Side-chain replacements in a minibinder against a bacterial thioesterase

Target, a bacterial thioesterase: MEPYSRIIEVRWADVDANQHLRHSAYSDYATHVRLEWLNEQGFSARKMAELQVFPVIFSDGTEYIKEVRLSDRIRIELEMVGLSADASRYHFRQRFLRGETLCARYELRGAWLNVAERKLGAPPQGMVDAARLLKRADDFEEIPLLQKKDQAPPSDTSTSR

Starting binder: DEEEELEEIAEAILRYLEENPDVDDGKLELVAIELVRDGDGRIRVIFTLQDADGKEVVVTLDF

Here is the predicted structure of the unmutated complex.
Amino acid sequence: MEPYSRIIEVRWADVDANQHLRHSAYSDYATHVRLEWLNEQGFSARKMAELQVFPVIFSDGTEYIKEVRLSDRIRIELEMVGLSADASRYHFRQRFLRGETLCARYELRGAWLNVAERKLGAPPQGMVDAARLLKRADDFEEIPLLQKKDQAPPSDTSTSR
Amino acid sequence: DEEEELEEIAEAILRYLEENPDVDDGKLELVAIELVRDGDGRIRVIFTLQDADGKEVVVTLDF
């Protein structure tokens, strides 16, 4: 199975004076690809706003490997690296490729916030299904979902985070 | 740790939305949330809100 991907041609507005893709543009491009994926699954930004279910990204990072330049055509992949059993927590990896050359690797970890239900939790079933259909990375691991351990612990404290 | 911090951030986001009169009144609709960590380790939450005409309003909260 091939990973979901989109091709973006690097625009003049997104490069620095040396015609290299700006570091901030990597996350913007990666986000565009994720939003296109969600849109194709029926979860446009408008639909998510109607449902009042939003991604909250609390960690991300980019590894820069080869420079990306004005007018390069970059294929940006999307793979699932981690997913909780209810899909409330997720870890995506997005490789930036010029042809077969790996130029960058973007990773993010996030959770779904349901505003109406006032909690982090499972997104609607259609979003759960969409997440489970993504190609999994070779190093995929289920994200453990600790039962209420991020609230008051039982009398024997441990762990959770 | 990371999960505890995430829960605290989520609670703060929800409290802000609940207490914002324009969101509560339906005048503004939440369309995006972004978390940004600055060099001091402070967390900034950026809300993108939208009015009925589609005009975006960006609100930033420091925590």
């Amino acid at each position: 199975m091939e990973p979901y991907s989109r091709i973006i041609e690097v625009r003049w507005a997104d490069v620095d004076a040396n015609q290299h893709l700006r570091h901030s543009a990597y996350s913007d491009y990666a986000t565009h690809v994720r939003l296109e994926w969600l849109n194709e699954q029926g979860f446009s930004a408008r639909k998510m706003a109607e449902l009042q279910v939003f991604p909250v990204i609390f960690s991300d990072g980019t590894e820069y490997i080869k420079e990306v330049r004005l007018s390069d055509r970059i294929r940006i992949e999307l793979e699932m690296v981690g997913l909780s059993a209810d899909a409330s927590r997720y870890h995506f990896r997005q490789r930036f490729l010029r042809g077969e050359t790996l130029c960058a690797r973007y990773e993010l970890r996030g959770a779904w916030l349901n505003v109406a239900e006032r909690k982090l939790g499972a997104p609607p079933q259609g979003m759960v299904d969409a997440a489970r259909l993504l190609k999994r990375a070779d190093d995929f691991e289920e994200i453990p979902l600790l039962q209420k351990k991020d609230q008051a612990p039982p009398s024997d404290t441990s762990t959770s985070r | 740790d990371e999960e505890e911090e995430l829960e605290e951030i989520a609670e703060a986001i929800l409290r802000y939305l609940e207490e914002n009169p324009d969101v509560d009144d339906g005048k503004l609709e939440l369309v995006a949330i972004e978390l940004v960590r600055d060099g001091d380790g402070r967390i900034r939450v950026i809300f993108t809100l939208q009015d009925a005409d589609g005009k975006e309003v960006v609100v930033t909260l420091d925590f």

All structures and effects on binding were computed rather than measured.

The first mutant, E3M, was predicted to be strongly deleterious. Binder Glu3, in the first helix, had formed a salt bridge with target Arg89. With uncharged methionine there, the binder could not be placed reliably, which suggested that the charge pair helped anchor the helix.

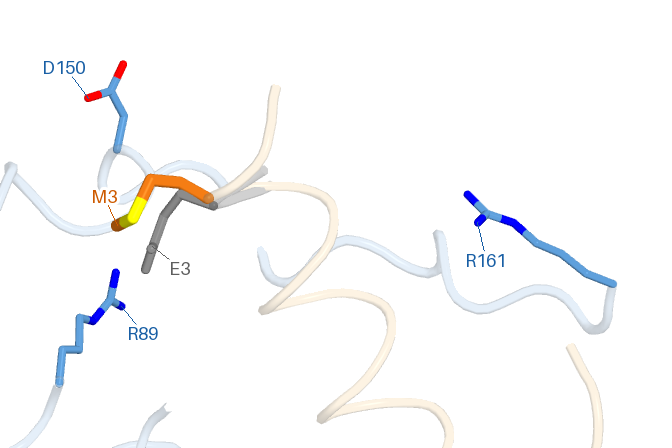
E3M with target Arg89, Asp150 and Arg161, the old side chain in gray, the new one in orange and target residues in blue. Each close-up shows one of several predicted models, with close polar atoms joined by dashes; a bond that most other predictions lack is treated as absent in the text.

D1L was computed to be unfavorable relative to the parent, still the starting design. The binder's terminal Asp1 had no stable partner, whereas leucine lay against target Phe58. Binder Glu2 meanwhile lost both its contact with that ring and its salt bridge to target Arg109, so leucine may have displaced its neighbor.

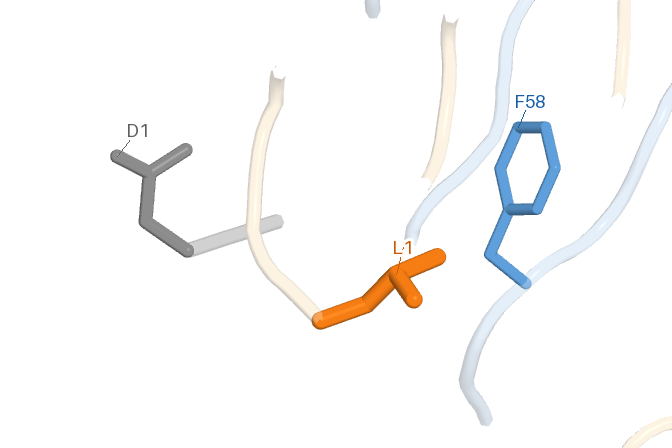
D1L with target Phe58, the old binder laid onto the new pose.

Combining D1W, E2D, L14M and E18D was predicted to be strongly deleterious. Binder Trp1 reached target Phe58, while the shorter Asp2 kept neither Phe58 nor Arg109. Further along the helix, Met14 retained leucine's target partners (Leu113, Val115 and Arg118), Asp18 still paired with Arg118, and Glu7 gained a contact with target Lys148. The N-terminal changes resembled those of D1L, but no single replacement could be blamed.

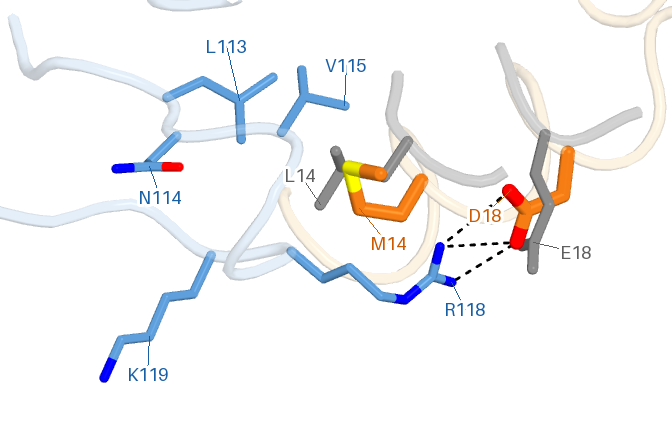
L14M and E18D with target Leu113, Asn114, Val115, Arg118 and Lys119.

The mutant carrying D1Y, E3F, L14A and L35I was computed to be highly unfavorable. It gave no dependable pose, so new contacts could not be read. Plausible contributors were the missing charge opposite target Arg89 and the truncation of binder Leu14, which had covered target Leu113, Val115 and Arg118.

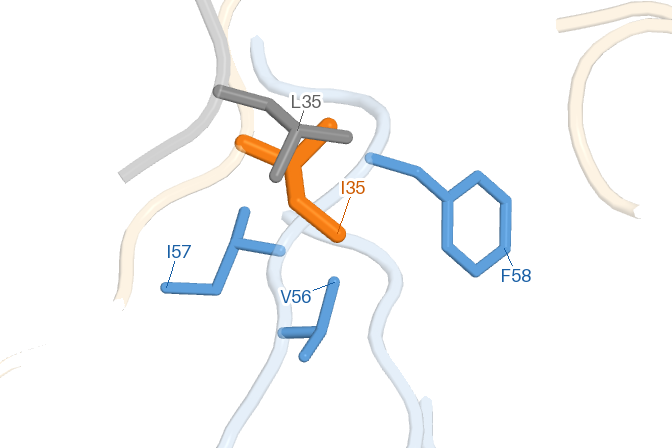
L35I with target Val56, Ile57 and Phe58, the mutant laid onto the parent's pose.

D24V was predicted to be beneficial and became the parent. Neither aspartate nor valine at this binder loop position touched the target consistently, so the contacts did not explain the gain.

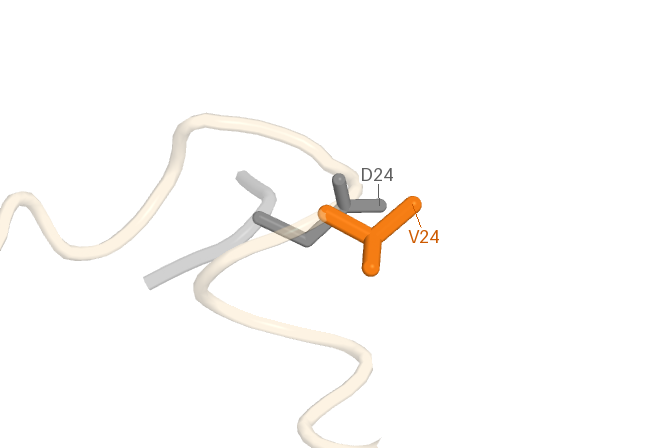
D24V, with no target residue near enough to be drawn.

On this parent, E18N was computed to be highly unfavorable. Binder Glu18, in the helix, had rested against target Arg118 and formed a salt bridge with it. Asparagine kept the packing and made a hydrogen bond, but a neutral amide was apparently a poor substitute for the carboxylate.

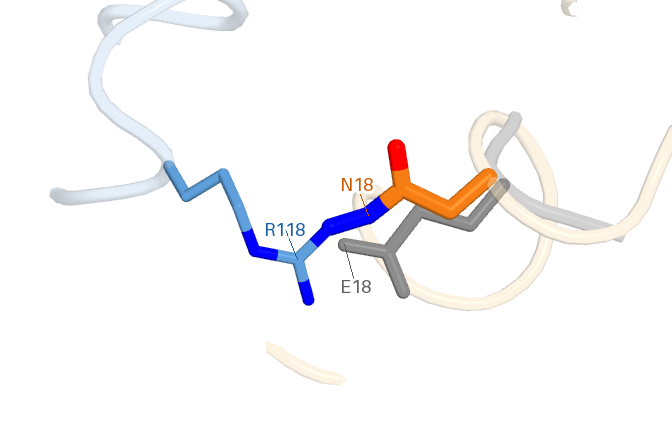
E18N with target Arg118.

Shortening a helix side chain with E7D was predicted to be strongly deleterious. Binder Glu7 had formed a salt bridge with target Arg89, whereas aspartate found no lasting partner. Since the charge was unchanged, the reach of glutamate's extra methylene probably mattered.

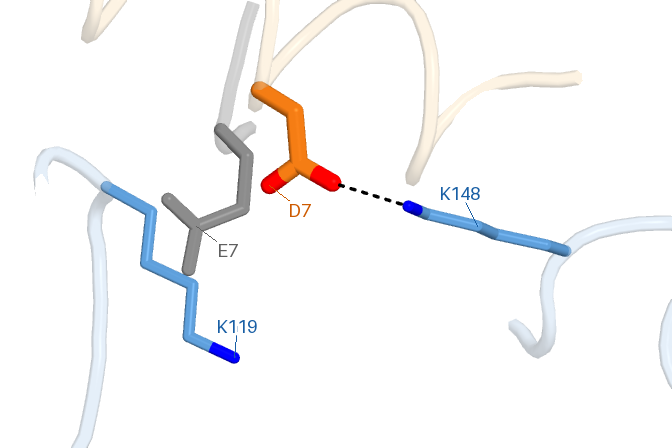
E7D with target Lys119 and Lys148, the old binder laid onto the new pose.

L6E was predicted to be neutral, and the parent was retained. Binder Leu6 had extended from the helix onto target Phe58, Ala111 and Leu120. Glutamate kept only Phe58 of these but added a salt bridge to Arg89, while binder Ile9 took over from Glu2 against Phe58. The new charge pair seemed to offset the lost nonpolar contacts.

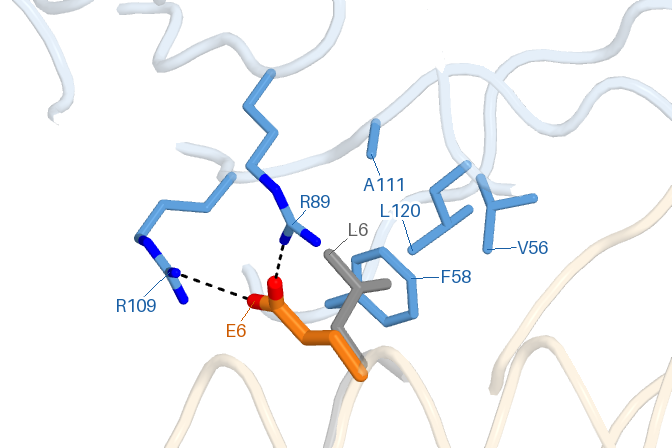
L6E with target Val56, Phe58, Arg89, Arg109, Ala111 and Leu120.

The E3W mutant was computed to be highly unfavorable. Tryptophan spread across target Phe58, Arg89, Arg109 and Ile143, but could not make the salt bridge that binder Glu3 had formed with Arg89. Together with E3M, this implied that charge mattered more here than added hydrophobic surface.

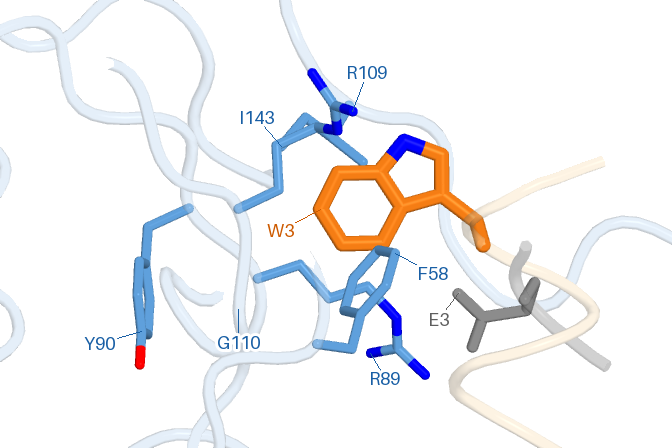
E3W with target Phe58, Arg89, Tyr90, Arg109, Gly110 and Ile143.

For E7G, the predicted effect was strongly deleterious. The side chain that had paired with target Arg89 was gone, and no reliable binding pose emerged. Glycine can also destabilize a helix, although the missing salt bridge was the likely cause shared with E7D.

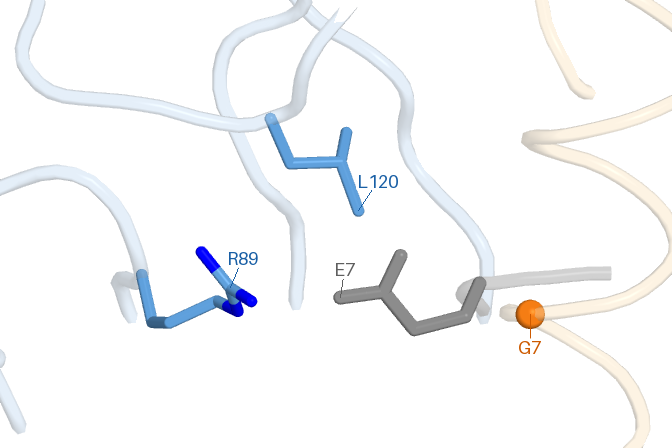
E7G with target Arg89 and Leu120, the mutant laid onto the parent's pose.

Together, L6E, K27P, V31L and F63L were computed to be favorable, and all four were carried forward. Binder Glu6 again touched target Phe58 and paired with Arg89. In the binder's first strand, Val31 had contacted target Ala49, whereas Leu31 only grazed target Leu35 and Ala45. Binder loop positions 27 and 63 had no stable target contacts before or after.

The pose also shifted. Binder Ile9, Val24 and Ile33 gained contacts with target Phe58, Phe54 and Val56, respectively, while binder Glu2 left target Phe58 and Arg109, and binder Ile13 left target Leu113. L6E alone had been neutral, so the gain presumably involved the other replacements, though none could be singled out.

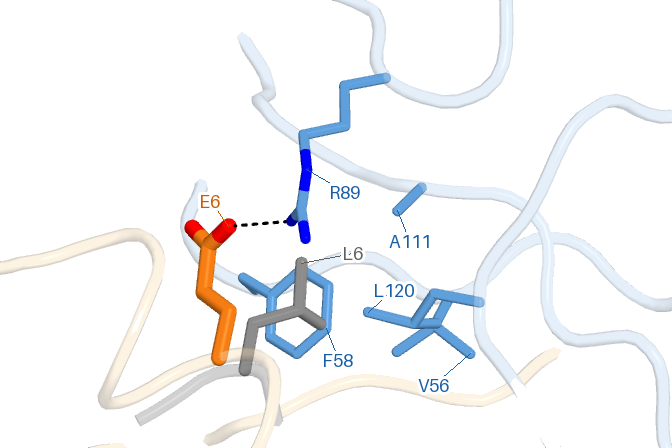
L6E with target Val56, Phe58, Arg89, Ala111 and Leu120.

In the new parent, E6I was predicted to be strongly deleterious. Isoleucine stayed against target Phe58 but gave up the salt bridge to Arg89, and it did not recover the contacts that leucine had once made with target Ala111 and Leu120. Binder position 6 appeared to need either the charge pair or the broader packing, and isoleucine supplied neither.

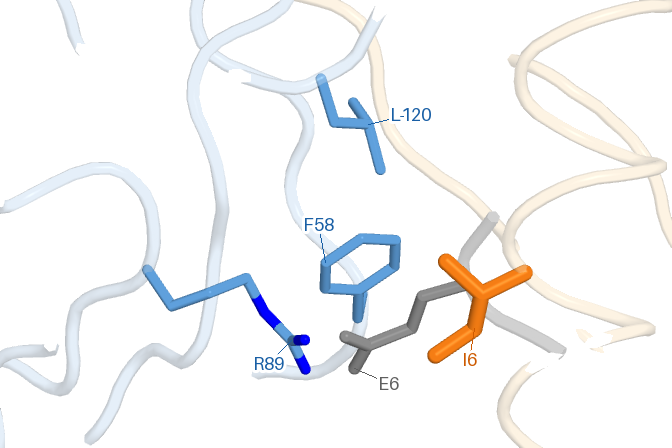
E6I with target Phe58, Arg89 and Leu120.

The computed effect of L31I was neutral, and it was not kept. Both isomers only brushed target Leu35 and Ala45, perhaps too lightly for their shape to matter. Elsewhere, binder Glu2 regained its salt bridge to target Arg109 and binder Glu3 settled against target Arg89 and Leu145, without a net benefit.

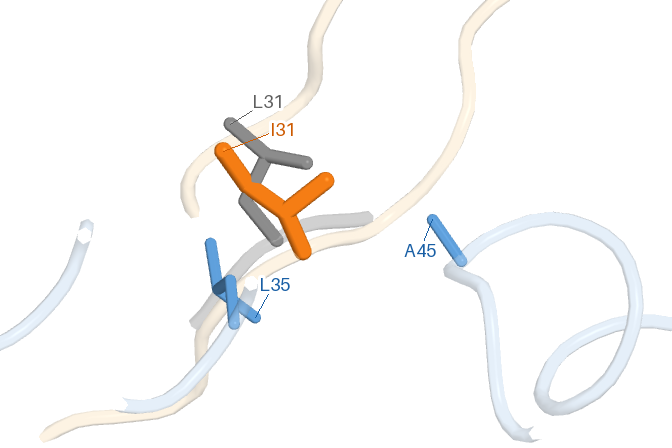
L31I with target Leu35 and Ala45.

A32F was predicted to be beneficial, and this mutant became the parent. Binder Ala32, in the first strand, had made no persistent contact. Phenylalanine reached target Thr31 and Leu35 on a helix and Ile57 on a strand. Binder Ile33 also gained a backbone hydrogen bond with target Pro55, and binder Glu18 gained packing against target Arg118. The ring probably filled a largely nonpolar space beyond alanine's reach, which may have helped the two strands pair.

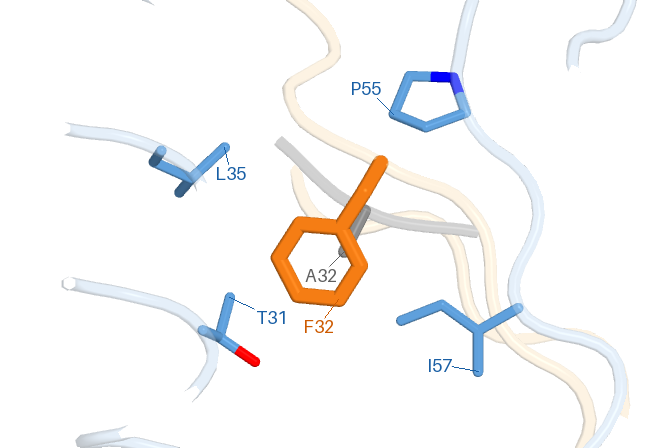
A32F with target Thr31, Leu35, Pro55 and Ile57.

A mutant combining E4L, E29Q, E34D and L35I was computed to be neutral and was set aside. Binder helix position 4 had no steady partner with either side chain. On the binder strand, Gln29 kept target Ala45 but lost glutamate's packing and salt bridge with Arg46. Binder Asp34 had only slight contact with target Ile57, where Glu34 had packed, but it also avoided the like charge of target Asp60. Binder Ile35 preserved the backbone hydrogen bond to target Ile57 and the contact with Phe58, and added Val56. These effects may have been small or may have cancelled.

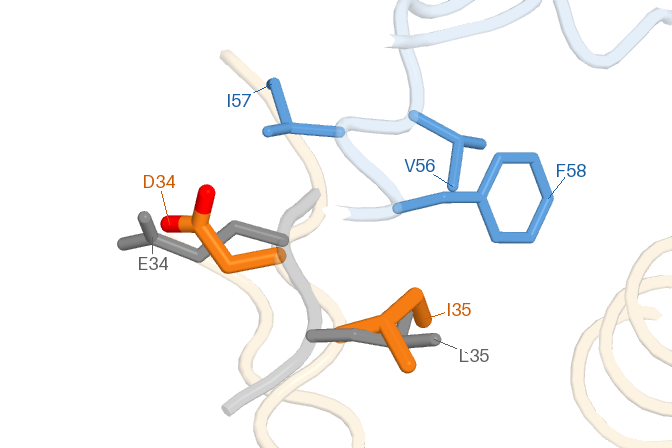
L35I and E34D with target Val56, Ile57 and Phe58.

E29L was predicted to be neutral, leaving the parent unchanged. Like glutamate, leucine lay against target Ala45 and Arg46, but the salt bridge to Arg46 disappeared, as did the contact between binder Ile9 and target Phe58. This charge pair therefore seemed dispensable, consistent with the mutant containing E29Q.

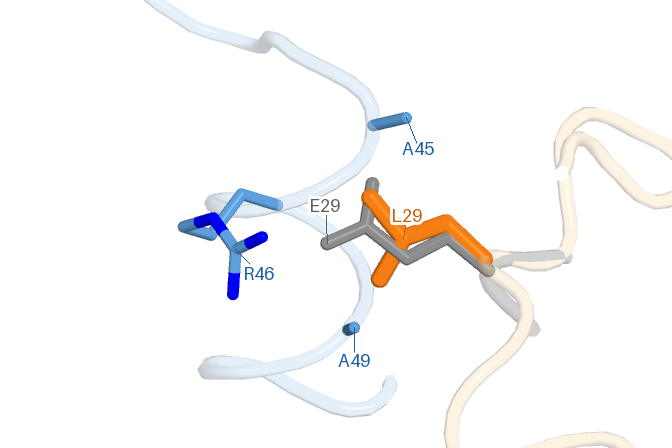
E29L with target Ala45, Arg46 and Ala49.

The best design carried L6E, D24V, K27P, V31L, A32F and F63L. It was computed to be far more favorable than the start, and its interface was modelled with confidence.

Final binder: DEEEEEEEIAEAILRYLEENPDVVDGPLELLFIELVRDGDGRIRVIFTLQDADGKEVVVTLDL

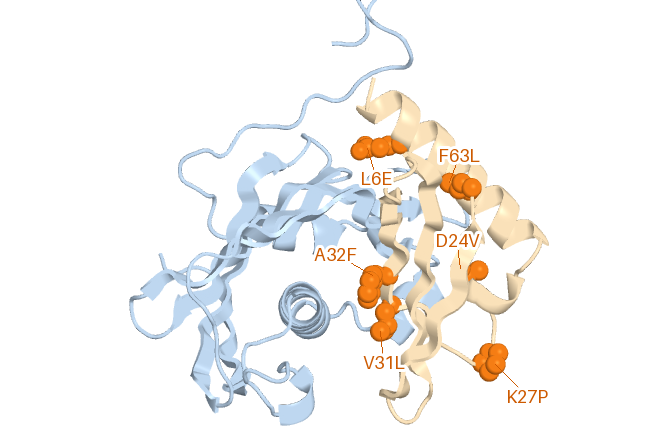
The final complex, with the target in pale blue, the binder in pale orange and side chains that differ from the start as orange spheres.

Overall, the predictions favored a binder helix presenting glutamates to the target's arginines: positions 3, 6 and 7 to Arg89, and position 18 to Arg118. Leucine served about as well at position 6 in an earlier parent. Nonpolar binder residues lay between these charges, with Ile9 on target Phe58, Ala10 on Leu120, and Leu14 on Leu113 and Val115, although none was replaced on its own.

On the binder strand, the predictions favored a large hydrophobic side chain, phenylalanine, at position 32 against target Thr31, Leu35 and Ile57. Binder Ile33 and Leu35 paired through their backbones with the target strand, while binder Leu30 and loop residue Val24 covered target Phe54. Binder position 29 tolerated losing its charge, and position 31 accepted leucine or isoleucine. The predictions argued against bulky hydrophobic residues at binder position 1, isoleucine at position 6, a shorter side chain at position 7, and removing the negative charge at position 3, 7 or 18.